# Designing a minibinder against an AraC-type DNA-binding protein: the chemistry of one helical interface

Target, an AraC-type DNA-binding protein from Paenibacillus (possibly one domain of it): MLMTLMRETGLLQEESASVPGGNVPESPAMLRAKKYLDHHYKDRITLDTLQDISGISKFHLIRMFTETYHLAPHAYQNLLRINYAKEQLLQGKTSADVAAESGFYDQSHFTRAFAGCVGTTPLRYAKAASS

Starting binder, a 64-residue minibinder: PPEKYSPEELREQMRAFAKLMKAYEKNKGKGGSEKLEMELEYYLYVFFANGISADEIEEFLKKN

The predicted pose of the binder on its target:
């Protein structure tokens, strides 16, 4: 499951003293960054692009985005990719095709991200859906 | 939750981060690396959880 991977890497925020801030209201800059990710998540999106979209430095962007949405920007992007991948696997597409169509840079990364988020491998997920 | 570091460990992580930033800047014009950018995000998240501000990180990078 992506959430498990994010928890292990420290990308998943929980309400605790170990994370900065709490519920931070959505700023116009954060909404611009989130909307851009929502509409382009299959593409390679650089931190410099998000910096340009939001109008703040990449370091402030990452801090504010994580405080606002409880995920780092690329972790959020991968969550969107995994949700798309689930739909494509249910339609019978192969794991290799789905990894590429979802925008993952390789199948190994896709498989780990998918398993971390969904709790099972893409292959097992697709097999269970076809039974 | 993010790891908590001693001040010495945190300095070591910031030095590693500075090297990673140099690699990022060198390669971003060639399309960059999504893996590298995710590593940068992880370092920054850990630094923020350890009380380091974005401005302090920018100042550290200017010196290193």
């Amino acid at each position: 499951m992506l959430m498990t991977l994010m928890r292990e890497t420290g990308l998943l925020q929980e309400e605790s003293a170990s994370v900065p801030g709490g519920n931070v209201p959505e700023s116009p800059a954060m909404l611009r960054a989130k909307k851009y990710l929502d509409h382009h998540y299959k593409d390679r999106i650089t931190l410099d692009t998000l910096q340009d979209i939001s109008g703040i430095s990449k370091f402030h962007l990452i801090r504010m985005f994580t405080e606002t949405y409880h995920l780092a920007p690329h972790a959020y992007q991968n969550l969107l990719r995994i949700n798309y991948a689930k739909e494509q696997l249910l339609q019978g597409k192969t794991s290799a095709d789905v990894a590429a169509e979802s925008g993952f840079y390789d199948q190994s990364h896709f498989t780990r991200a998918f398993a971390g988020c969904v709790g099972t491998t893409p292959l097992r997920y697709a097999k269970a859906a076809s039974s | 939750p993010p790891e908590k570091y001693s001040p010495e460990e945190l300095r070591e992580q910031m030095r590693a981060f500075a090297k990673l930033m140099k690699a990022y800047e060198k390669n971003k014009g060639k399309g960059g690396s999504e893996k590298l950018e995710m590593e940068l995000e992880y370092y920054l998240y850990v630094f923020f959880a350890n009380g380091i501000s974005a401005d302090e990180i920018e100042e550290f990078l200017k010196k290193n």

AraC-family proteins are transcription regulators that hold DNA through helix-turn-helix motifs. The surface addressed here was built mostly from target helices, with a few loop residues at its edge. Target F59 stood near the middle, with I62 beside it and L47 and H74 close by. Charge surrounded this greasy patch: R44, K58, R63 and R81 were positive, D48 negative.

The starting binder had three helices. From helix 1, M21 touched F59 and Y24 reached D48 and K58. K28, in the following loop, formed a salt bridge with D48. Helix 2 did most of the work: E34, E37 and E41 faced R81, R44 and H74, while L44 and F48 covered F59 and I62. Helix 3 added A54, E58 and L61 against F59, and D55 hydrogen-bonded to H60.

Nothing was tested at the bench: the structures are computed, and each effect was called from how favorably a prediction model rated the interface. Each candidate is compared with the working design, meaning the best one so far.

## P2K/E37R

This candidate carried one substitution in the N-terminal loop and one in the middle of helix 2. It was less likely to bind, by the model, so the starting binder remained the working design. Residue 2 touched nothing on the target before or after. E37 had paired with target R44, hydrogen-bonded to H74 and the backbone of L47, and rested against T46, L47 and H74. R37 kept contact with L47 and H74 and found new hydrogen bonds to Q77 and the backbone of I45, but the binder shifted in its modelled pose. A likely reason is charge: arginine could not pair with the positive R44.

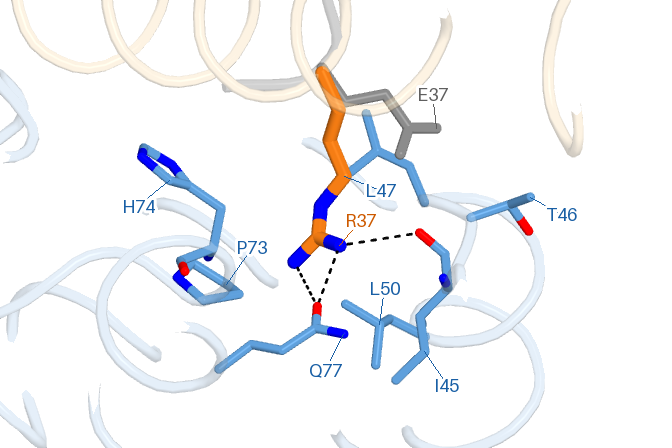
E37R on the binder, with the old side chain in gray, the new one in orange and target residues including L47, H74 and Q77 in blue. In every panel, a dashed line is a polar contact in that particular model; a bond that most other predictions lack is treated as absent in the text.

## E41D/L44H

Both substitutions fell on the helix 2 face that met the target. The pair was far less likely to bind, by the model, and was not carried forward. E41 had hydrogen-bonded to H74, through both its side chain and its backbone, and lain against I62 and A72; L44 had covered F59 and I62. The prediction no longer placed the binder reliably, so there were no new contacts to read. Histidine is more polar than leucine and probably suited that greasy pair poorly, but the shorter acid at 41 changed too, and the two effects cannot be separated.

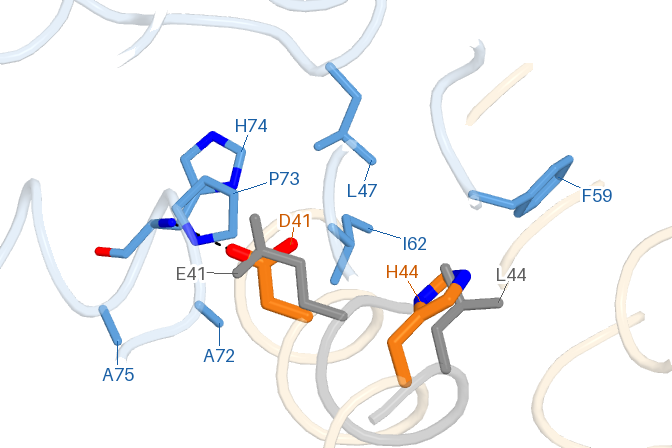
E41D and L44H on the binder, near target residues F59, I62 and H74.

## K4E/S33V/E34Q/E37G

Here one loop residue changed along with three positions in the first half of helix 2. The model made this candidate far less likely to bind, and the working design stood. K4 had touched nothing, and S33 had only grazed R44. The other two had more to lose: E34 formed a salt bridge with R81 and touched R44 and Y105, while E37 held R44, L47 and H74. No dependable placement came out of the prediction. Glycine has no side chain with which to replace E37's contacts, which may have mattered most, though four simultaneous changes leave that open.

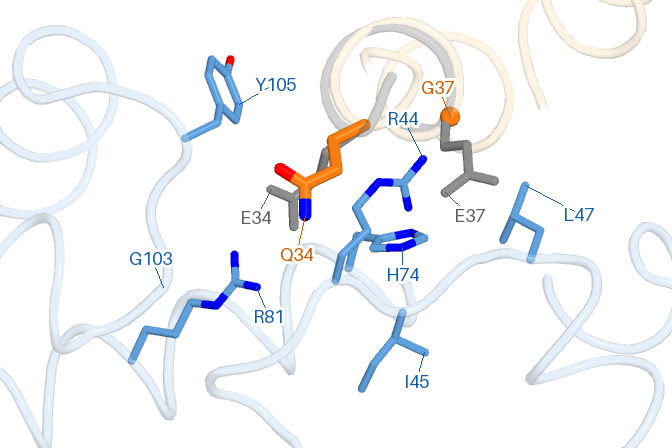
E34Q and E37G, laid onto the earlier design's pose, near target residues R44, H74, R81 and Y105.

## E34F/D55E

One substitution sat early in helix 2, the other at the start of helix 3. Together they left the candidate less likely to bind, by the model, and the working design was unchanged. E55 still hydrogen-bonded to H60, as D55 had. F34, by contrast, made only a light touch on R44 and lost both Y105 and the salt bridge with R81. The pose moved: Y24 gained hydrogen bonds to the backbones of L47 and D48, while F48 came away from I62. It seems that phenylalanine gave up a charge pair and got little contact in exchange.

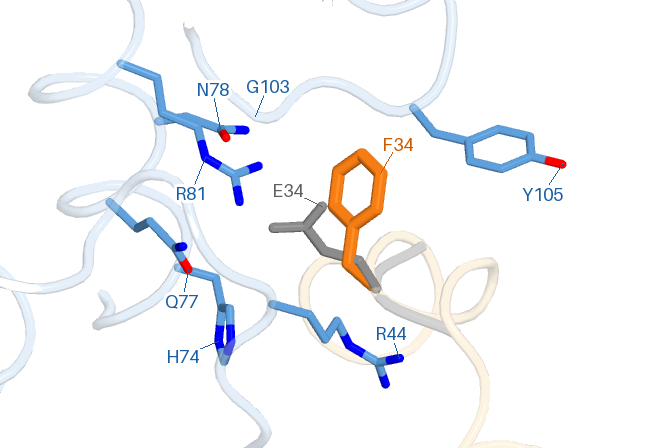
E34F on the binder, near target residues R44, R81 and Y105.

## E41L/Y45N/F48L/D55Q

Three helix 2 positions and one in helix 3 were altered at once. This candidate was far less likely to bind, by the model, and was set aside. In the working design E41 bonded to H74, Y45 lay on L11, F48 covered I62 and R63, and D55 held H60. The model could not settle on a binding arrangement for the variant. Leucine at 41 cannot make the side-chain hydrogen bond that glutamate made to H74, a plausible part of the loss, but no single change can be blamed.

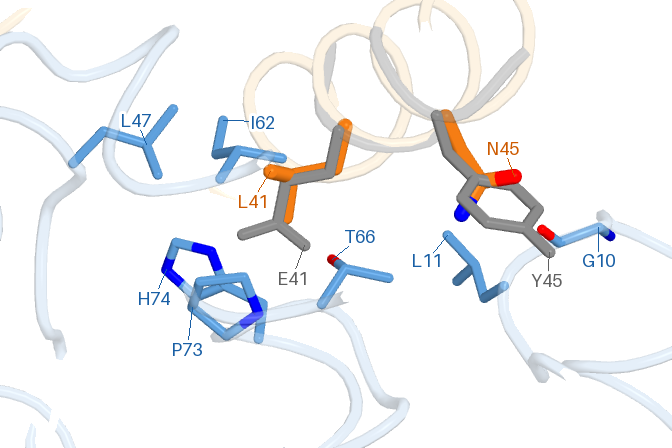
E41L and Y45N, laid onto the earlier design's pose, near target residues L11, I62 and H74.

## K28E/S33L/L40M/A49G

These substitutions ran from the loop before helix 2 to near that helix's end. The candidate was about as likely to bind as the working design, by the model, and did not replace it. E28 put a negative charge near D48, where K28 had formed a salt bridge. M40 reached L47, F59 and I62, whereas L40 had only brushed L47. L33 lightly met R44 and T46, and residue 49 stayed clear of the target. With a shift in pose, E37 lost its salt bridge with R44 and E41 its side-chain bond to H74. The longer, greasy methionine may have offset those losses.

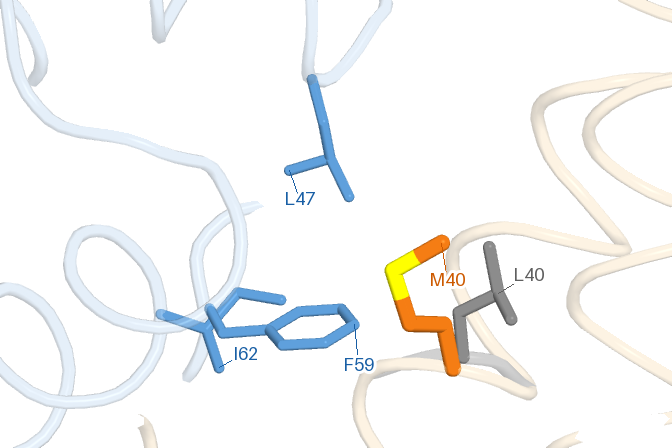
L40M on the binder, near target residues L47, F59 and I62.

## E34Q/E41A

Two glutamates on helix 2 lost their charge. By the model the result was far less likely to bind, and the starting binder continued as the working design. E34 had been paired with R81, and E41 had held H74 while touching I62 and A72. No trustworthy pose was predicted for the variant. Alanine is too small to replace glutamate's reach toward H74, which offers one explanation; the lost charge at 34 is another, and the pair does not tell them apart.

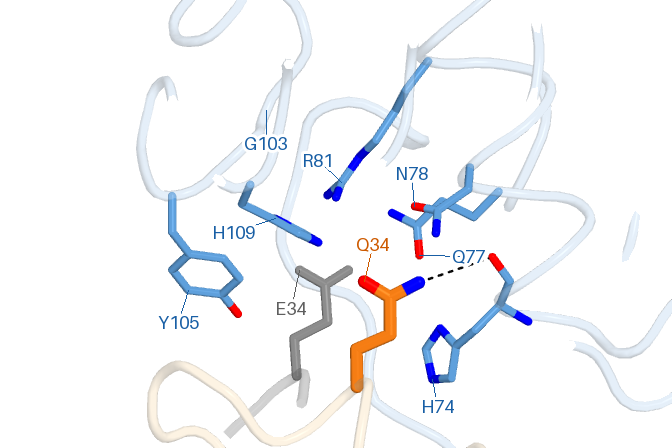
E34Q on the binder, near target residues H74, R81 and Y105.

## E34I/Y45E

Again helix 2 changed, near its beginning and in its second half. This candidate was more likely to bind, by the model, and became the new working design. I34 gave up R81 and Y105 but settled against R44, T46 and H74. E45 left L11 and lightly touched T66, L71 and A72. In the shifted pose L40 gained contact with F59, while E37 lost its salt bridge with R44. The compact, greasy isoleucine probably suited the surface around T46 and H74, although the change at 45 may have contributed as well.

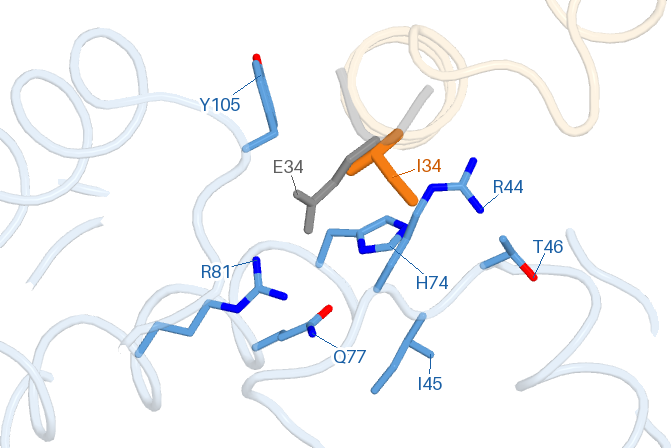
E34I on the binder, near target residues R44, T46, H74 and R81.

## E41F/D55N

From here the comparison was with the I34/E45 design. Changing E41 in helix 2 and D55 in helix 3 made the candidate far less likely to bind, by the model, so it was dropped. E41 had touched I62, A72 and H74 and hydrogen-bonded to the backbone of H74, while D55 had bonded to H60. The variant had no reliable predicted placement. Phenylalanine's side chain cannot make the hydrogen bond that glutamate did, a likely cost, but D55N was never separated from it.

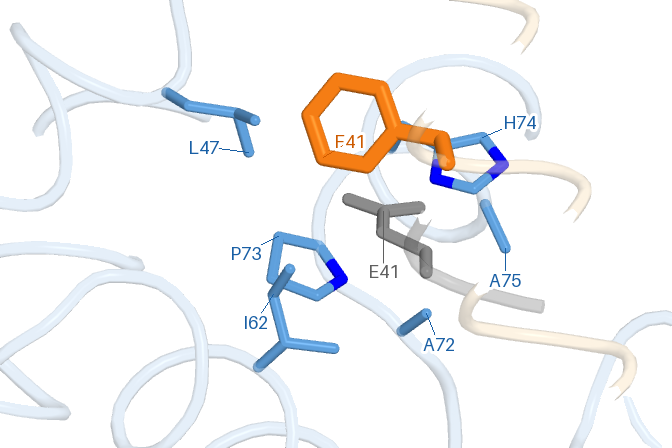
E41F on the binder, near target residues I62, A72 and H74.

## F48D/D55N

The first of these lay near the end of helix 2, the second at the start of helix 3. The model rated the candidate far less likely to bind, and the working design held its place. F48 had covered I62 and R63. D48 on the binder formed a salt bridge with R63, and the backbones of L44 and I52 also bonded to R63, but contact with I62 was gone. N55 only skimmed H60, where D55 had made a hydrogen bond. One inference is that a new charge pair could not repay the loss of a large greasy ring, though N55 may share the blame.

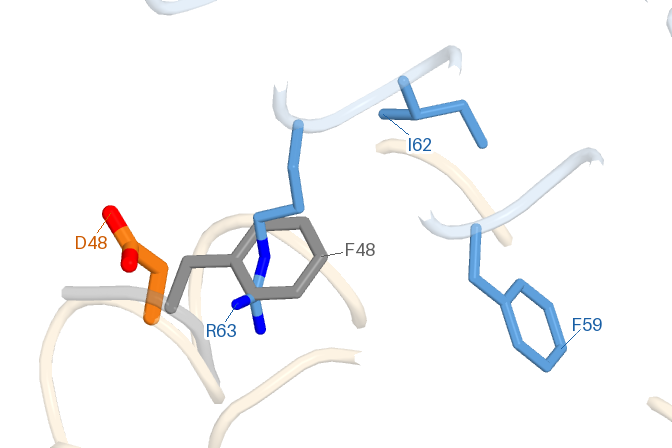
F48D on the binder, near target residues F59, I62 and R63.

## A54W/E58V

Both substitutions were on helix 3, facing F59. They left the candidate far less likely to bind, by the model, and were not kept. A54 had fitted against F59 and H60, and E58 had touched F59 too. The model offered no secure placement for the new version. Tryptophan is far bulkier than alanine and may simply have been too large for the space, but E58V came with it and cannot be cleared.

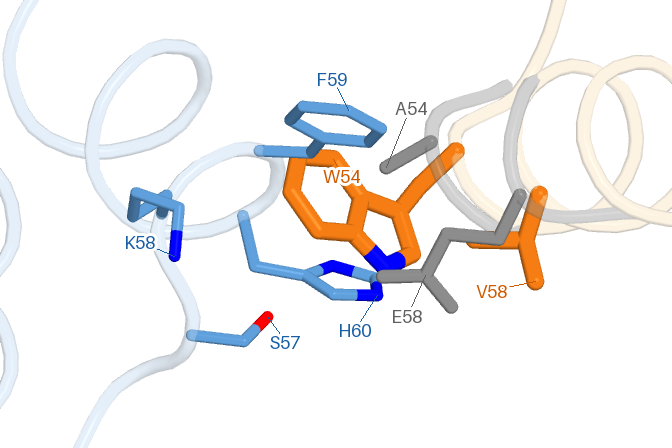
A54W and E58V, laid onto the earlier design's pose, near target residues F59 and H60.

## L40Y/E45N

Two helix 2 positions changed here, one facing the central patch and one near its rim. The candidate was less likely to bind, by the model, and the working design stayed. Y40 kept F59 and added L47 and I62, while N45 touched I62, T66 and A72 as faintly as E45 had touched its neighbors. Elsewhere E25 gained a salt bridge with K58, but I34 and E37 both lost contact with T46. The local contacts do not explain the decline; the larger tyrosine may have disturbed its neighbors.

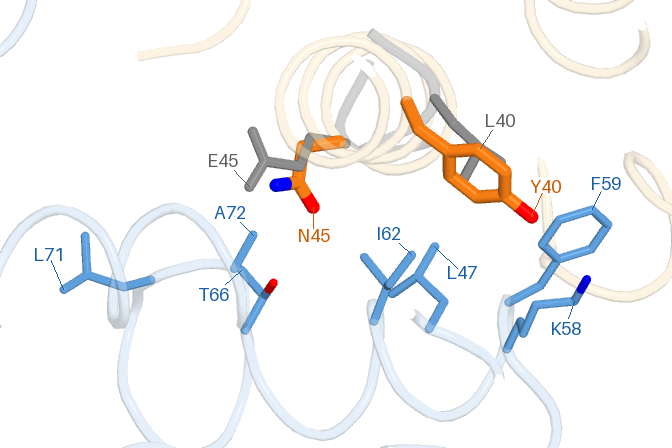
L40Y and E45N on the binder, near target residues L47, F59, I62 and A72.

## K28E/L44E

One substitution reversed a loop charge, and the other put a charge in the middle of helix 2's contact face. By the model, this candidate was far less likely to bind, and nothing was carried forward. K28 had paired with D48, with the like charge of K58 nearby; L44 had covered F59 and I62. The predicted placement was unreliable. K28E had already appeared in a candidate that held level, so the charged L44E beside two greasy residues is the stronger suspect, though not a proven one.

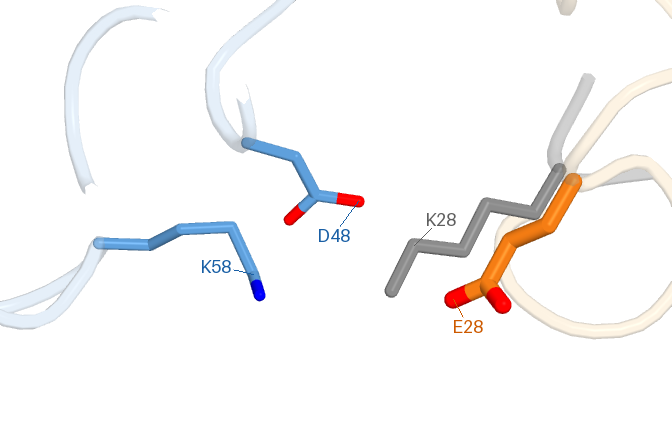
K28E, laid onto the earlier design's pose, near target residues D48 and K58.

## K28Y/E37S/E41H/D55L

This set replaced four polar contact residues across the loop, helix 2 and helix 3. The candidate was far less likely to bind, by the model, and was left behind. In the working design K28 paired with D48, E37 bonded to L47's backbone and to H74, E41 bonded to H74's backbone, and D55 bonded to H60. No dependable arrangement was predicted for the replacement. Losing three acids and a lysine probably removed much of the polar anchoring, but the share of each is unknown.

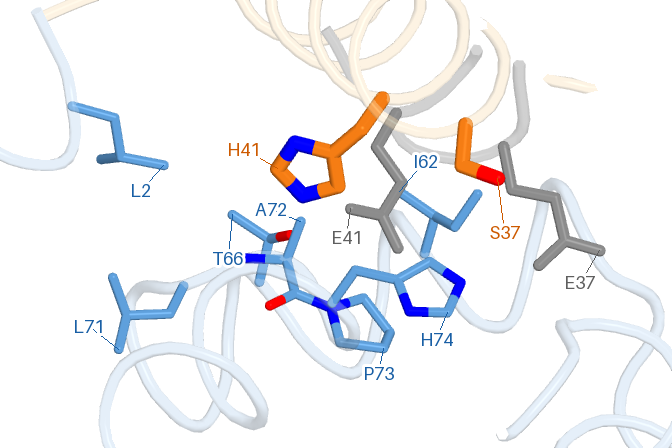
E41H and E37S, laid onto the earlier design's pose, near target residues I62, A72 and H74.

## F17M/D55F

The substitutions were on helix 1 and helix 3. Together they were far less likely to bind, by the model, and the working design was retained. F17 had rested on F59 and D55 had bonded to H60; in the new model neither M17 nor F55 kept a steady contact. Phenylalanine at 55 has no side-chain group to hydrogen-bond with H60, a probable loss, while the contribution of F17M remains unresolved.

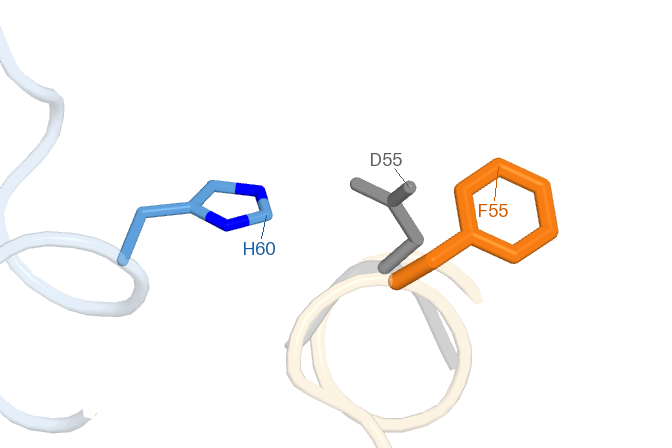
D55F on the binder, near target residue H60.

## E37D/F48M

Both were milder replacements within helix 2. Even so, the candidate was less likely to bind, by the model, and was passed over. D37 kept its bond to L47's backbone and its contact with L47 and H74, but lost T46 and the hydrogen bond to H74. M48 touched R63, T66 and E67 instead of I62 and R63. The pose shifted, taking F17 and M21 off F59 and breaking K28's salt bridge with D48, although E41 gained a bond to H74. Aspartate's shorter side chain may have cost reach, but M48 could equally have driven the shift.

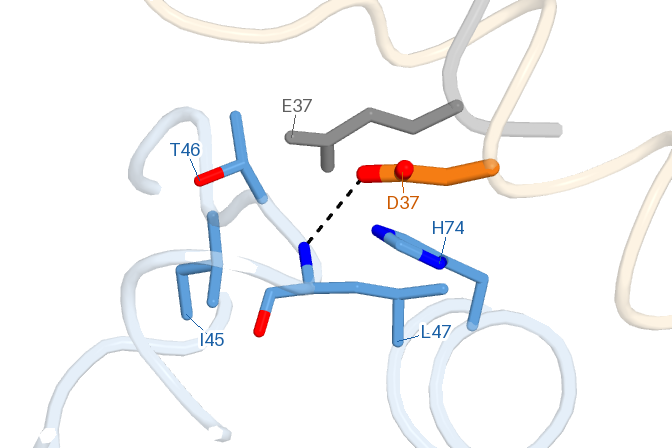
E37D on the binder, near target residues T46, L47 and H74.

## A54P/I57V

Two helix 3 residues facing F59 were replaced. The candidate was more likely to bind, by the model, and became the working design. P54 kept A54's contacts with F59 and H60 and added R63, while V57 stayed against F59 as I57 had. Proline is still small but offers a little more surface than alanine, which may account for the gain; the model did not test it without I57V.

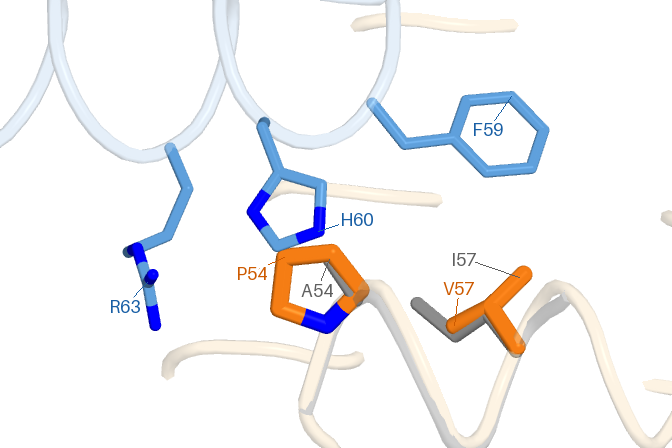
A54P and I57V, with the old binder laid onto the new pose, near target residues F59, H60 and R63.

## P1S/E3P/S33E/S53T

Three of these were loop positions, and the fourth, residue 33, opened helix 2. The set was more likely to bind, by the model, than the P54/V57 design, and it took over as the working design. Residues 1, 3 and 53 touched nothing on the target before or after. S33 had only grazed R44, whereas E33 formed a salt bridge with it, despite the like charge of D48 nearby. A backbone hydrogen bond to R44 also moved from G32 to K30. The new pairing of opposite charges is the likeliest source of the gain, though the other three were not tested apart from it.

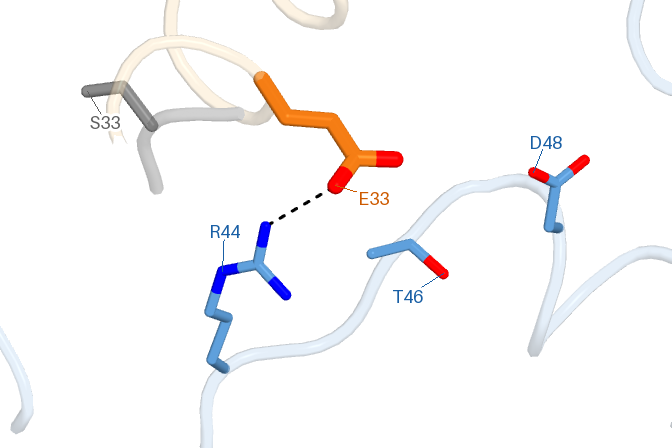
S33E on the binder, near target residues R44 and D48.

## The final design

The last working design was the best overall, and was far more likely to bind than the starting binder, by the model. It carried P1S, E3P, S33E, E34I, Y45E, S53T, A54P and I57V.

Final binder: SPPKYSPEELREQMRAFAKLMKAYEKNKGKGGEIKLEMELEYYLEVFFANGITPDEVEEFLKKN

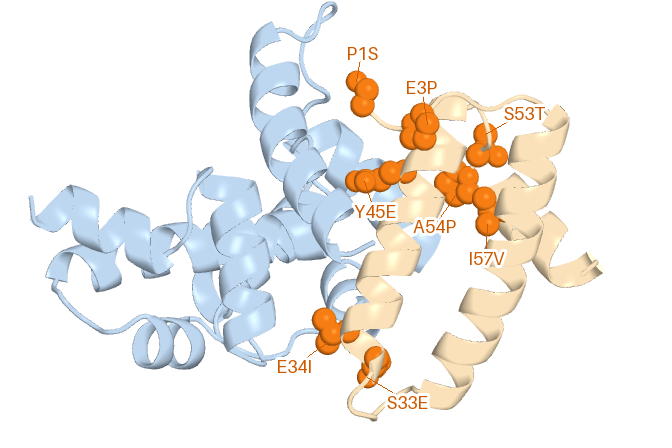
The whole final complex, with the target in pale blue, the binder in pale orange and the side chains that differ from the start as orange spheres.

## What this target wants from a binder

The predictions favored a greasy cover over target F59 and I62, with L44 and F48 at its heart. Histidine and glutamate at 44, and leucine, aspartate and methionine at 48, all appeared in candidates that fell. Each had company, so the safer reading is to keep leucine at 44 and phenylalanine at 48. At 40, leucine or methionine was tolerated, while tyrosine came with a loss.

Glutamate was favored at 37 and 41, beside L47 and H74. Every replacement tried there accompanied a loss, including the shorter aspartate. The clearest case was E37R, whose only partner never touched the target. D55, next to H60, likewise lost in every combination, even with glutamate, though never on its own.

Around R44, the predictions favored an acid at 33 and a compact greasy residue at 34. Isoleucine came with a gain at 34, while phenylalanine and glutamine came with losses. At 54, against F59 and H60, a small residue such as proline or alanine looked suitable and tryptophan looked too large. K28 suited D48, but its charge seemed less critical, since one candidate with K28E held level.

What the predictions disfavored, then, was polar or charged groups facing F59 and I62, loss of the acids near H74 and H60, and excess bulk at 54. Because most substitutions were made together, these preferences are best treated as starting points for single-substitution tests and, ultimately, for binding measurements.